The surface this antibody covers is a patchwork of loops and short stretches of helix, with hydrophobic side chains lying among charged ones. It belongs to ArsD, the arsenite efflux transporter metallochaperone of an unclassified Clostridium.

The target sequence is: MISVEIFETVTCCSGGLDKELLRVSSAINNLKQEGIAITRHNLSKDPQAFIDNKIINEYIQANGIEDLPITIVNDKIVKLDQYPTLSDFSEWFEITIDASSEESSGEGCSCGCK

The binder is an antibody Fv, which starts as: VH: QVQLQQSGPGLVKPSQTLSLTCTVAGGSISSSSYWWSWIRQPAGKGLEWIGRIYYSGSTDYNPSLKSRVTISVDTSKNQFSLRLSSVTAEDTAVYYCARDRYVPKSGIFYMDVWGKGTTVTVSS VL: AIRMTQSPSSLSASVGDRVTITCQASQDIDVDLNWYQQKPGKAPKLLIYVVVFLATGVPSRFSGSGFGTDFTFTISSLQPEDIATYYCQQTFSDFVTFGQGTKLEIK

Here is the predicted structure of the unmutated complex.
């Protein structure tokens, strides 16, 4: 059983970052369609999750928040300051993911520019 | 460990310019991770943010004070300074400098190091 | 400018009590909110940044919560050394504002 959690802060005002976030969100949605769930915790919507997870809380106590997004797989930090790639998902779940897949996800970025 | 060392006169006459300096000890003022802020507090009252400066010289000012305030940085001396012109008795307060941690990805600020404060009295 | 309103303006509590202070923003400030402690005669000290994260060396009895416009600061078990005035601060806009402060005293 593979547990994947992504702890993130959403910044929607950079065109390049917005496109990469949409690609990752589409990949997560496609995995959901195959019965694979990835948990996402957004700092703007659920800051308490960052305190309730001891691994993230201890990391942030030592290092601050500059390394978000952070990915935890089976209670181990495996990604800092970047989202998982399609290759990462393929390796963790032992599946083949089509890199040319079209996105049509309804999940949009919700933020105010800072 | 970074410390902020404040200097400047504690007594200023009305209509003159208040001038204070904050020296960064144990670290560099030239850092992309920090802005440098001034805050004041009249006796028995709350905190009022005055403004902040980045080491490049970029500034943000409290709109209520902007017409009278200049904040400057001298990277060669590791210092930043406050000038407040045309002072009145209402400018009597404790003045603090602070290091303002800046997280560019999220636009977040928090003041993680404070100077000890300088009491400034505006009086004839 | 974004106004920050703290409640209550002052309170008295006994050692061991749970203390709650609220801070309300005049508009949505996301999670760009910090809490500071100022003991009498001293400079302010950062306690909590980004609503929930404890600054280095801050005891675990301090906590924060909220997002948007409504924020809460909690001391789970009041200690004598917690006598202070507490300030919230928003940093969402380019023009930083503090709450008016909450003065905490021991009964």
């Amino acid at each position: 059983m593979i547990s994947v959690e992504i702890f993130e802060t959403v910044t929607c005002c950079s065109g390049g970052l917005d496109k990469e976030l949409l690609r990752v969100s589409s990949a997560i949605n496609n995995l959901k369609q195959e019965g694979i769930a990835i948990t996402r915790h957004n700092l703007s919507k659920d800051p308490q999750a960052f305190i309730d997870n001891k691994i993230i809380n201890e990391y942030i106590q030592a290092n601050g928040i500059e390394d978000l997004p952070i990915t935890i797989v089976n209670d181990k930090i495996v990604k800092l300051d970047q989202y998982p790639t399609l290759s990462d998902f393929s390796e963790w779940f032992e599946i083949t993911i089509d890199a040319s897949s079209e996105e049509s996800s309804g999940e949009g970025c919700s933020c105010g520019c800072k | 460990q970074v410390q902020l060392q404040q200097s400047g006169p504690g007594l200023v006459k009305p209509s003159q310019t208040l001038s204070l300096t904050c020296t960064v000890a144990g670290g560099s003022i030239s850092s992309s991770s920090y802005w440098w802020s001034w805050i004041r507090q009249p006796a028995g009252k709350g905190l009022e943010w005055i403004g902040r400066i980045y080491y490049s010289g970029s500034t943000d000012y409290n709109p209520s004070l902007k017409s009278r305030v200049t904040i400057s940085v001298d990277t060669s001396k590791n210092q930043f300074s406050l000038r407040l012109s045309s002072v009145t008795a209402e400018d009597t307060a404790v003045y603090y400098c602070a290091r303002d941690r800046y997280v560019p990805k999220s636009g977040i600020f928090y003041m993680d190091v404070w100077g000890k404060g300088t009491t400034v009295t505006v009086s004839s | 400018a974004i106004r920050m309103t703290q409640s209550p303006s002052s309170l008295s509590a006994s050692v061991g009590d749970r203390v709650t202070i609220t801070c309300q923003a005049s508009q949505d400030i996301d999670v760009d909110l910090n809490w500071y402690q100022q003991k009498p005669g001293k400079a302010p000290k950062l306690l909590i940044y980004v609503v929930v994260f404890l600054a280095t060396g801050v005891p675990s009895r301090f906590s924060g919560s909220g997002f948007g416009t409504d924020f809460t600061f909690t001391i789970s078990s009041l200690q004598p050394e917690d006598i202070a005035t507490y300030y919230c601060q928003q940093t969402f806009s380019d023009f930083v504002t503090f709450g008016q402060g909450t003065k905490l005293e021991i009964k």

All structures and binding effects here are computational predictions, with no experimental measurement behind them. Binder residues are marked HC or LC for heavy or light chain, and unmarked residues are the target's. Numbering runs sequentially along each chain and follows no antibody scheme.

We begin with HC Y110W, which is predicted to impair binding severely. The tyrosine, in CDR-H3, has no lasting contact with the target, yet with tryptophan the antibody cannot be placed reliably. Contacts do not explain this, though the larger ring may disturb the loop.

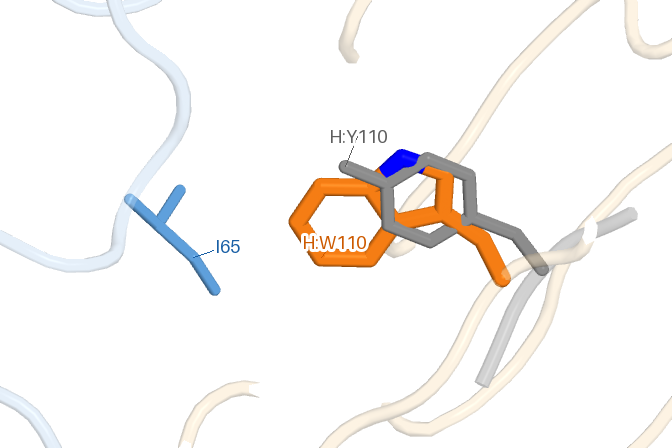
HC Y110W is shown near Ile65, with the old side chain in gray, the new one in orange and the target in blue. Here and below, any dashes link polar atoms that lie close in one sampled model; the text counts only contacts that most of the models share.

HC Y102H leaves predicted binding about the same. This CDR-H3 tyrosine only grazes Glu66, and histidine makes no consistent contact, while LC Tyr49 comes to rest against Ile65. The starting design remains the running best.

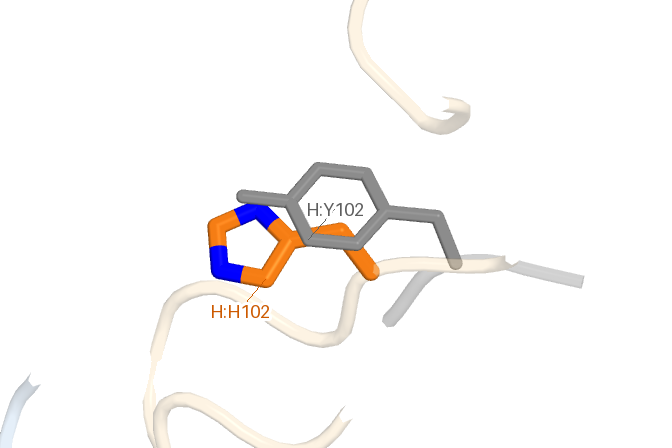
HC Y102H is shown with no target residue close enough to draw.

LC F53I, in CDR-L2, is strongly disfavored by the calculation. The phenylalanine nestles among Leu43, Phe50, Ile51, Ile60 and Ile65, and with isoleucine no dependable binding mode emerges. Hydrophobicity alone seems insufficient: a shorter, branched side chain probably cannot span this patch as the flat ring does.

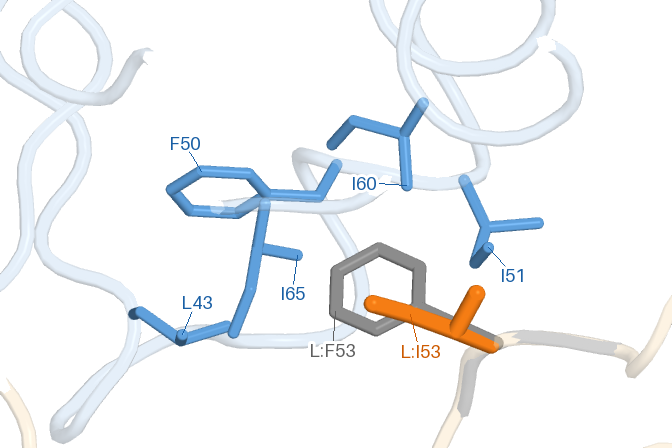
LC F53I is laid onto the earlier design's pose, beside Leu43, Phe50, Ile51, Ile60 and Ile65.

With HC K105M + LC F53H, the modelled interface deteriorates sharply. Methionine cannot form the salt bridge that the CDR-H3 lysine makes with Asp81, and histidine offers the hydrophobic patch a smaller, more polar ring. Either change could be why the complex no longer takes a well-defined arrangement.

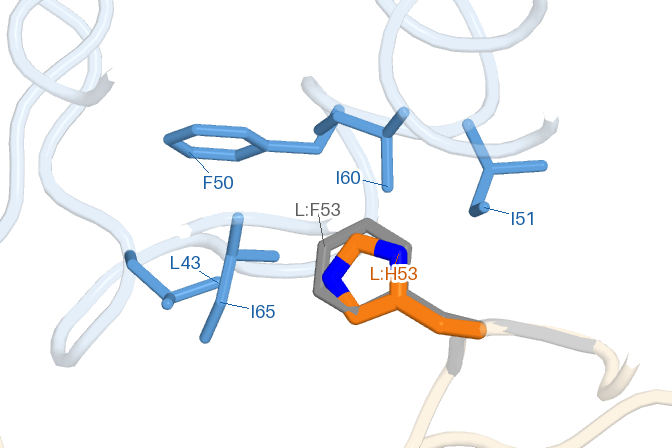
LC F53H is overlaid on the earlier design's pose, with Leu43, Phe50, Ile51, Ile60 and Ile65.

HC R101K + LC D32E is predicted to boost binding. In CDR-H3, lysine keeps arginine's salt bridge to Glu66 and also lies against that residue. In CDR-L1, glutamate keeps aspartate's salt bridge to Lys114 but gives up the close packing. Both charges are conserved, so the gain plausibly comes from geometry, although we cannot assign it to either substitution. This variant becomes the running best.

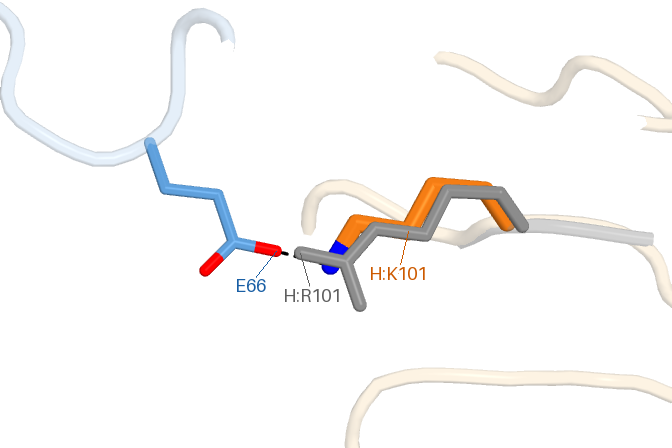
HC R101K appears beside the target's Glu66.

HC S106F + LC F92W underperforms in silico. The CDR-H3 serine only brushes Thr9 and Val10, whereas phenylalanine presses against Thr9, Ile65 and Leu68. In CDR-L3, tryptophan replaces a glancing contact with Lys114 by a backbone hydrogen bond, and it also meets Gly112. Meanwhile LC Asp30 loses its packing against Ser44. The added bulk may buy local contacts at the expense of overall fit, and neither substitution is kept.

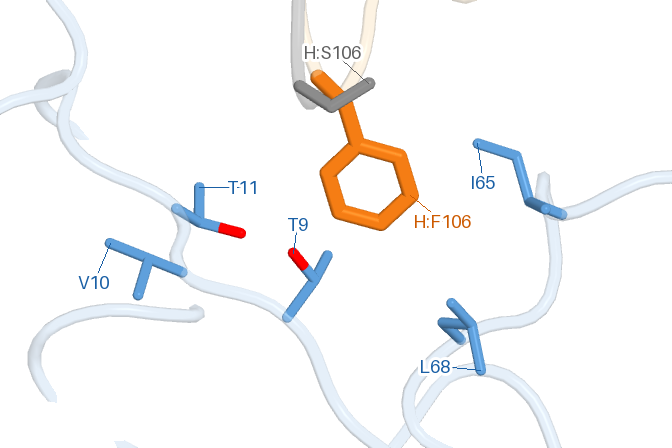
HC S106F is shown with Thr9, Val10, Thr11, Ile65 and Leu68.

With LC V51A, the modelled interface improves. Neither valine nor alanine at this CDR-L2 position holds a contact with the target, but the framework residue LC Phe67 now leans on Pro47. Perhaps the smaller side chain lets its neighbors settle closer. The alanine joins the running best.

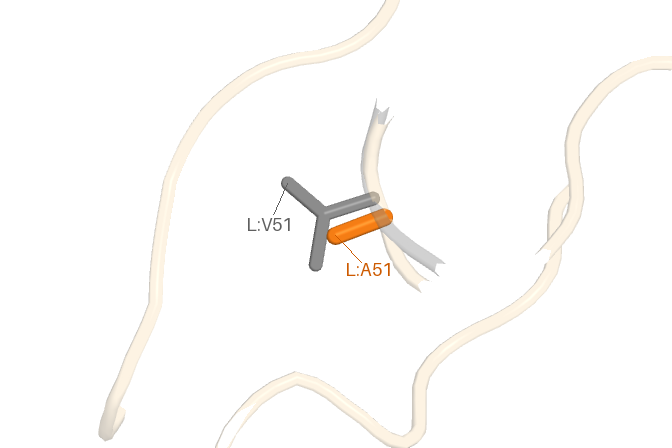
LC V51A is shown without target residues, as none lies near enough.

HC Y102W makes no appreciable difference in the calculation. Neither ring engages the target steadily, and HC Val103 loses its packing against Glu66. Together with the histidine result, this suggests a position tolerant of different rings. We keep the tyrosine.

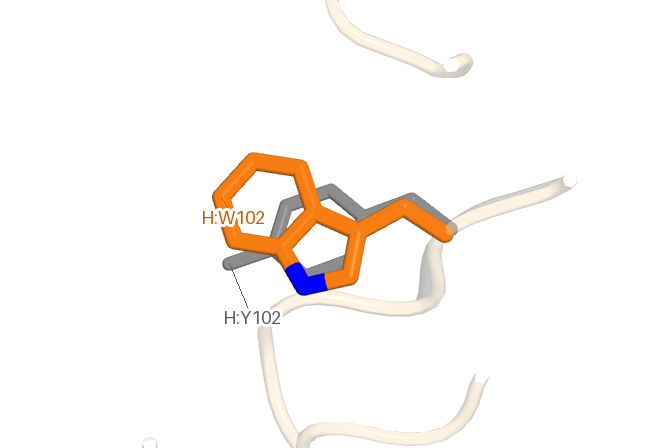
HC Y102W appears with no target residue in drawing range.

HC V103N is predicted to diminish binding. Valine, in CDR-H3, sits snugly against Ile65 and Glu66, while asparagine only skims them, and the backbone hydrogen bond between HC Gly107 and Lys114 disappears. A polar amide is probably a poor partner for Ile65, and the valine stays.

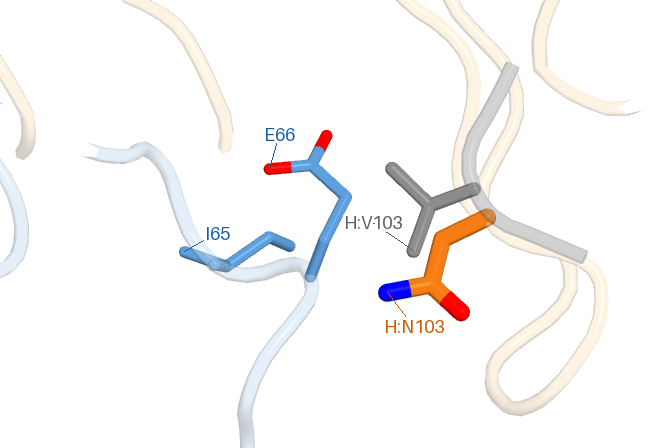
HC V103N is shown next to Ile65 and Glu66.

The calculation disfavors HC K101R + LC S93N. The restored arginine still pairs with Glu66 but lacks lysine's packing, and HC Ile108 loses its contact with Ile65. The CDR-L3 position has no stable target contact as serine or asparagine. That points toward lysine as the better fit, although an indirect effect of the asparagine cannot be excluded. The running best is unchanged.

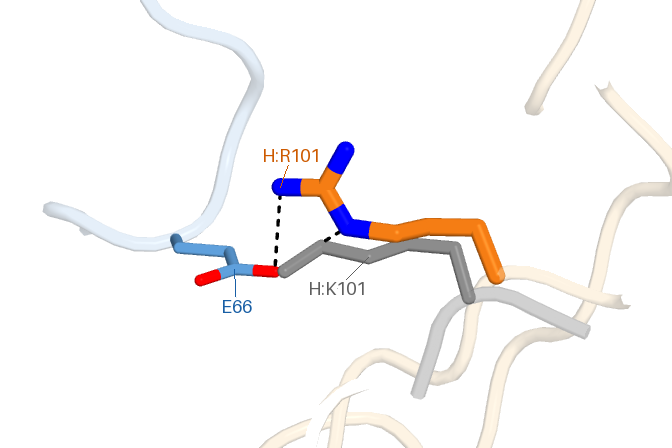
HC K101R is drawn with the target's Glu66.

LC Y49F + LC F53L underperforms the running best in silico. The framework tyrosine lightly touches Ile60, Gly64 and Ile65, and phenylalanine settles more firmly on Gly64 and Ile65. Leucine, however, retains Leu43 and Ile60 while letting go of Phe50, Ile51 and Ile65. LC Leu54, LC Ala55 and LC Thr56 gain contacts with Gln61, but contacts with Leu43, Ser44 and Lys114 are lost elsewhere. Incomplete filling of the hydrophobic patch is a likely cause, though it is not isolated here. Both substitutions are dropped.

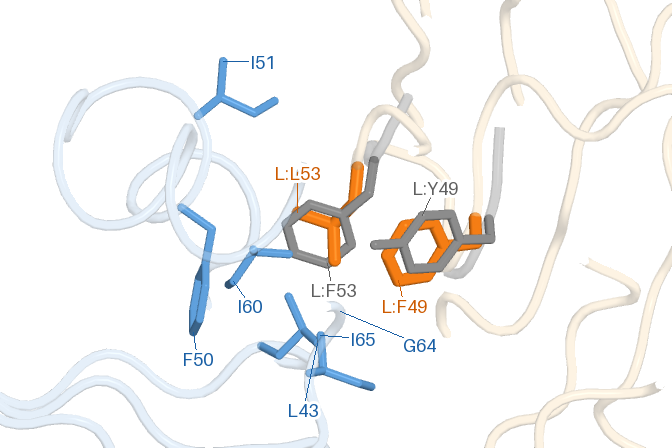
LC Y49F + LC F53L is shown among Leu43, Phe50, Ile51, Ile60, Gly64 and Ile65.

HC S106E + LC Y49T is predicted to diminish binding greatly. Both original residues touch the target only lightly, and the variant yields no trustworthy complex to inspect. Glutamate may bring a poorly accommodated charge near Thr9 and Val10, or threonine may leave a gap where the ring stood.

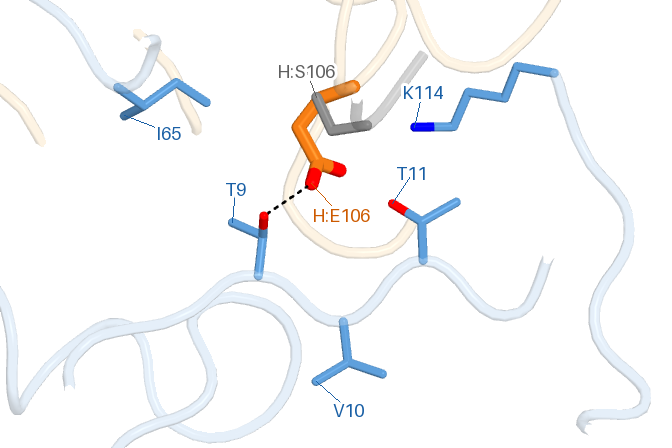
HC S106E appears with Thr9, Val10, Thr11, Ile65 and Lys114.

LC Y49G, on its own, underperforms by a wide margin in silico. Again the antibody finds no convincing placement. The tyrosine's faint contacts with Ile60, Gly64 and Ile65 hardly account for that, so its ring may support the neighboring binding loops. This would fit the earlier variants, where a defined complex survives with phenylalanine but not with threonine.

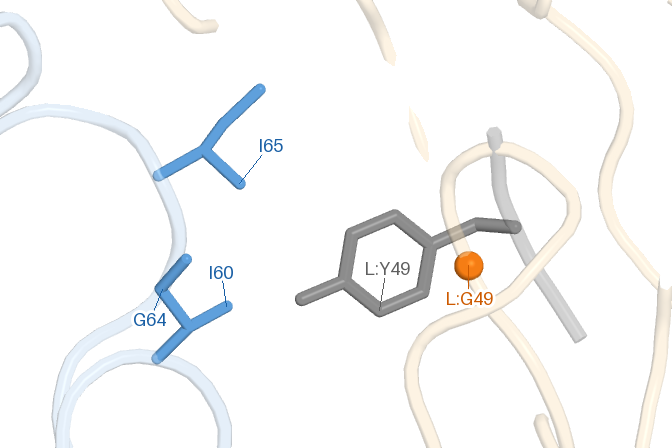
LC Y49G is shown beside Ile60, Gly64 and Ile65.

With HC K105L + LC L54I, the modelled interface deteriorates. The lysine forms a salt bridge with Asp81 and a hydrogen bond to the backbone of Leu68. Leucine can do neither and merely grazes Val10 and Cys12. In CDR-L2, isoleucine turns a faint contact with Gln61 into a backbone hydrogen bond, apparently too little to compensate. The pair is not carried forward.

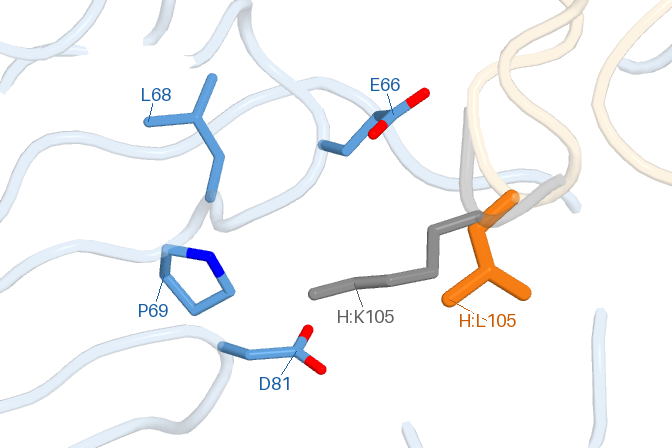
HC K105L is drawn with Glu66, Leu68, Pro69 and Asp81.

HC G107D + LC E32R outperforms the running best in silico. In CDR-H3, glycine's backbone hydrogen bond with Lys114 gives way to aspartate resting against Gly112. In CDR-L1, the charge reversal removes a salt bridge to Lys114, and arginine lies along Val10 instead. Lys114 gains LC Asp94 as a salt-bridge partner, although it also comes near the like charge of HC Arg52. The benefit may lie in this rearrangement around Lys114, and neither substitution can be credited alone. Both enter the running best.

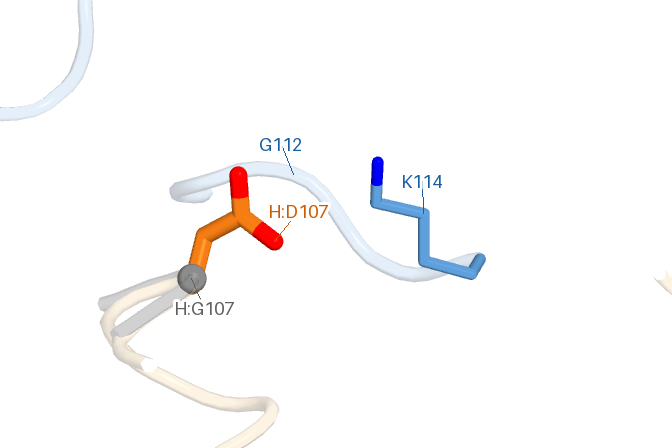
HC G107D is shown with Gly112 and Lys114.

LC F53W is heavily disfavored by the calculation. Tryptophan still reaches Leu43, Phe50, Ile60 and Ile65, trades Ile51 for Gln61, and hydrogen-bonds to Asn57. But the antibody shifts on the target. Although HC Lys101 gains packing against Glu66, HC Asp107 parts from Gly112, HC Ile108 from Val10 and LC Val31 from Ser44. The larger ring seems to fit only by displacing other parts of the interface, and phenylalanine stays.

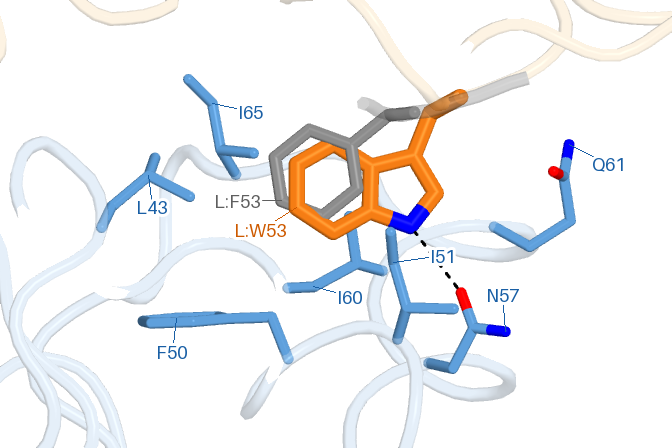
LC F53W appears among Leu43, Phe50, Ile51, Asn57, Ile60, Gln61 and Ile65.

The best design overall carries HC R101K + HC G107D + LC D32R + LC V51A relative to the start, a combination predicted to improve binding greatly, and its interface is modelled with confidence.

Its sequence is: VH: QVQLQQSGPGLVKPSQTLSLTCTVAGGSISSSSYWWSWIRQPAGKGLEWIGRIYYSGSTDYNPSLKSRVTISVDTSKNQFSLRLSSVTAEDTAVYYCARDKYVPKSDIFYMDVWGKGTTVTVSS VL: AIRMTQSPSSLSASVGDRVTITCQASQDIDVRLNWYQQKPGKAPKLLIYVAVFLATGVPSRFSGSGFGTDFTFTISSLQPEDIATYYCQQTFSDFVTFGQGTKLEIK

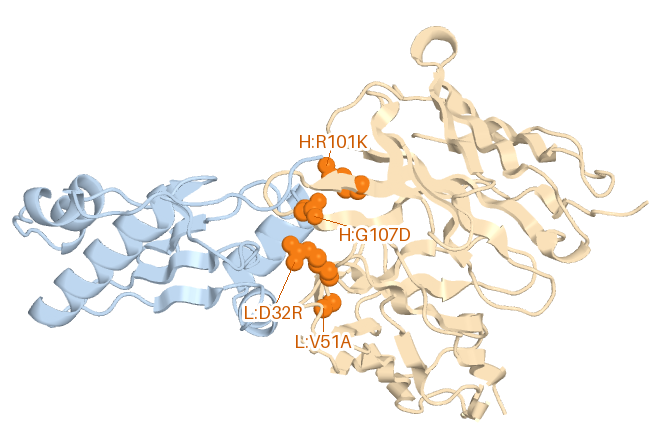
The whole final complex is shown with the target in pale blue, the binder in pale orange and the side chains that differ from the start as orange spheres.

So what does this target want from a binder? The predictions favor phenylalanine at LC position 53, filling the hydrophobic patch of Leu43, Phe50, Ile51, Ile60 and Ile65, with LC Val31, LC Val50 and LC Val52 alongside. In CDR-H3, they favor HC Lys101 facing Glu66, HC Lys105 reaching Asp81 and the Leu68 backbone, and the nonpolar HC Val103 against Ile65. For Lys114, the favored design supplies the carboxylates of HC Asp60 and LC Asp94 and the rings of HC Trp35, HC Tyr102 and HC Phe109, while the jointly introduced HC Asp107 and LC Arg32 meet Gly112 and Val10. Behind these contacts, the calculations prefer a small side chain at LC position 51 and retention of LC Tyr49 and HC Tyr110.

They argue against making the ring at LC position 53 larger, more polar or aliphatic, and against an amide at HC position 103. With less certainty, because the substitutions come in pairs, they also discourage removing the charge at HC position 105 or adding bulk or charge at HC position 106. On this surface, extra local contacts do not reliably improve predicted binding, so judge each substitution by what happens across the whole interface.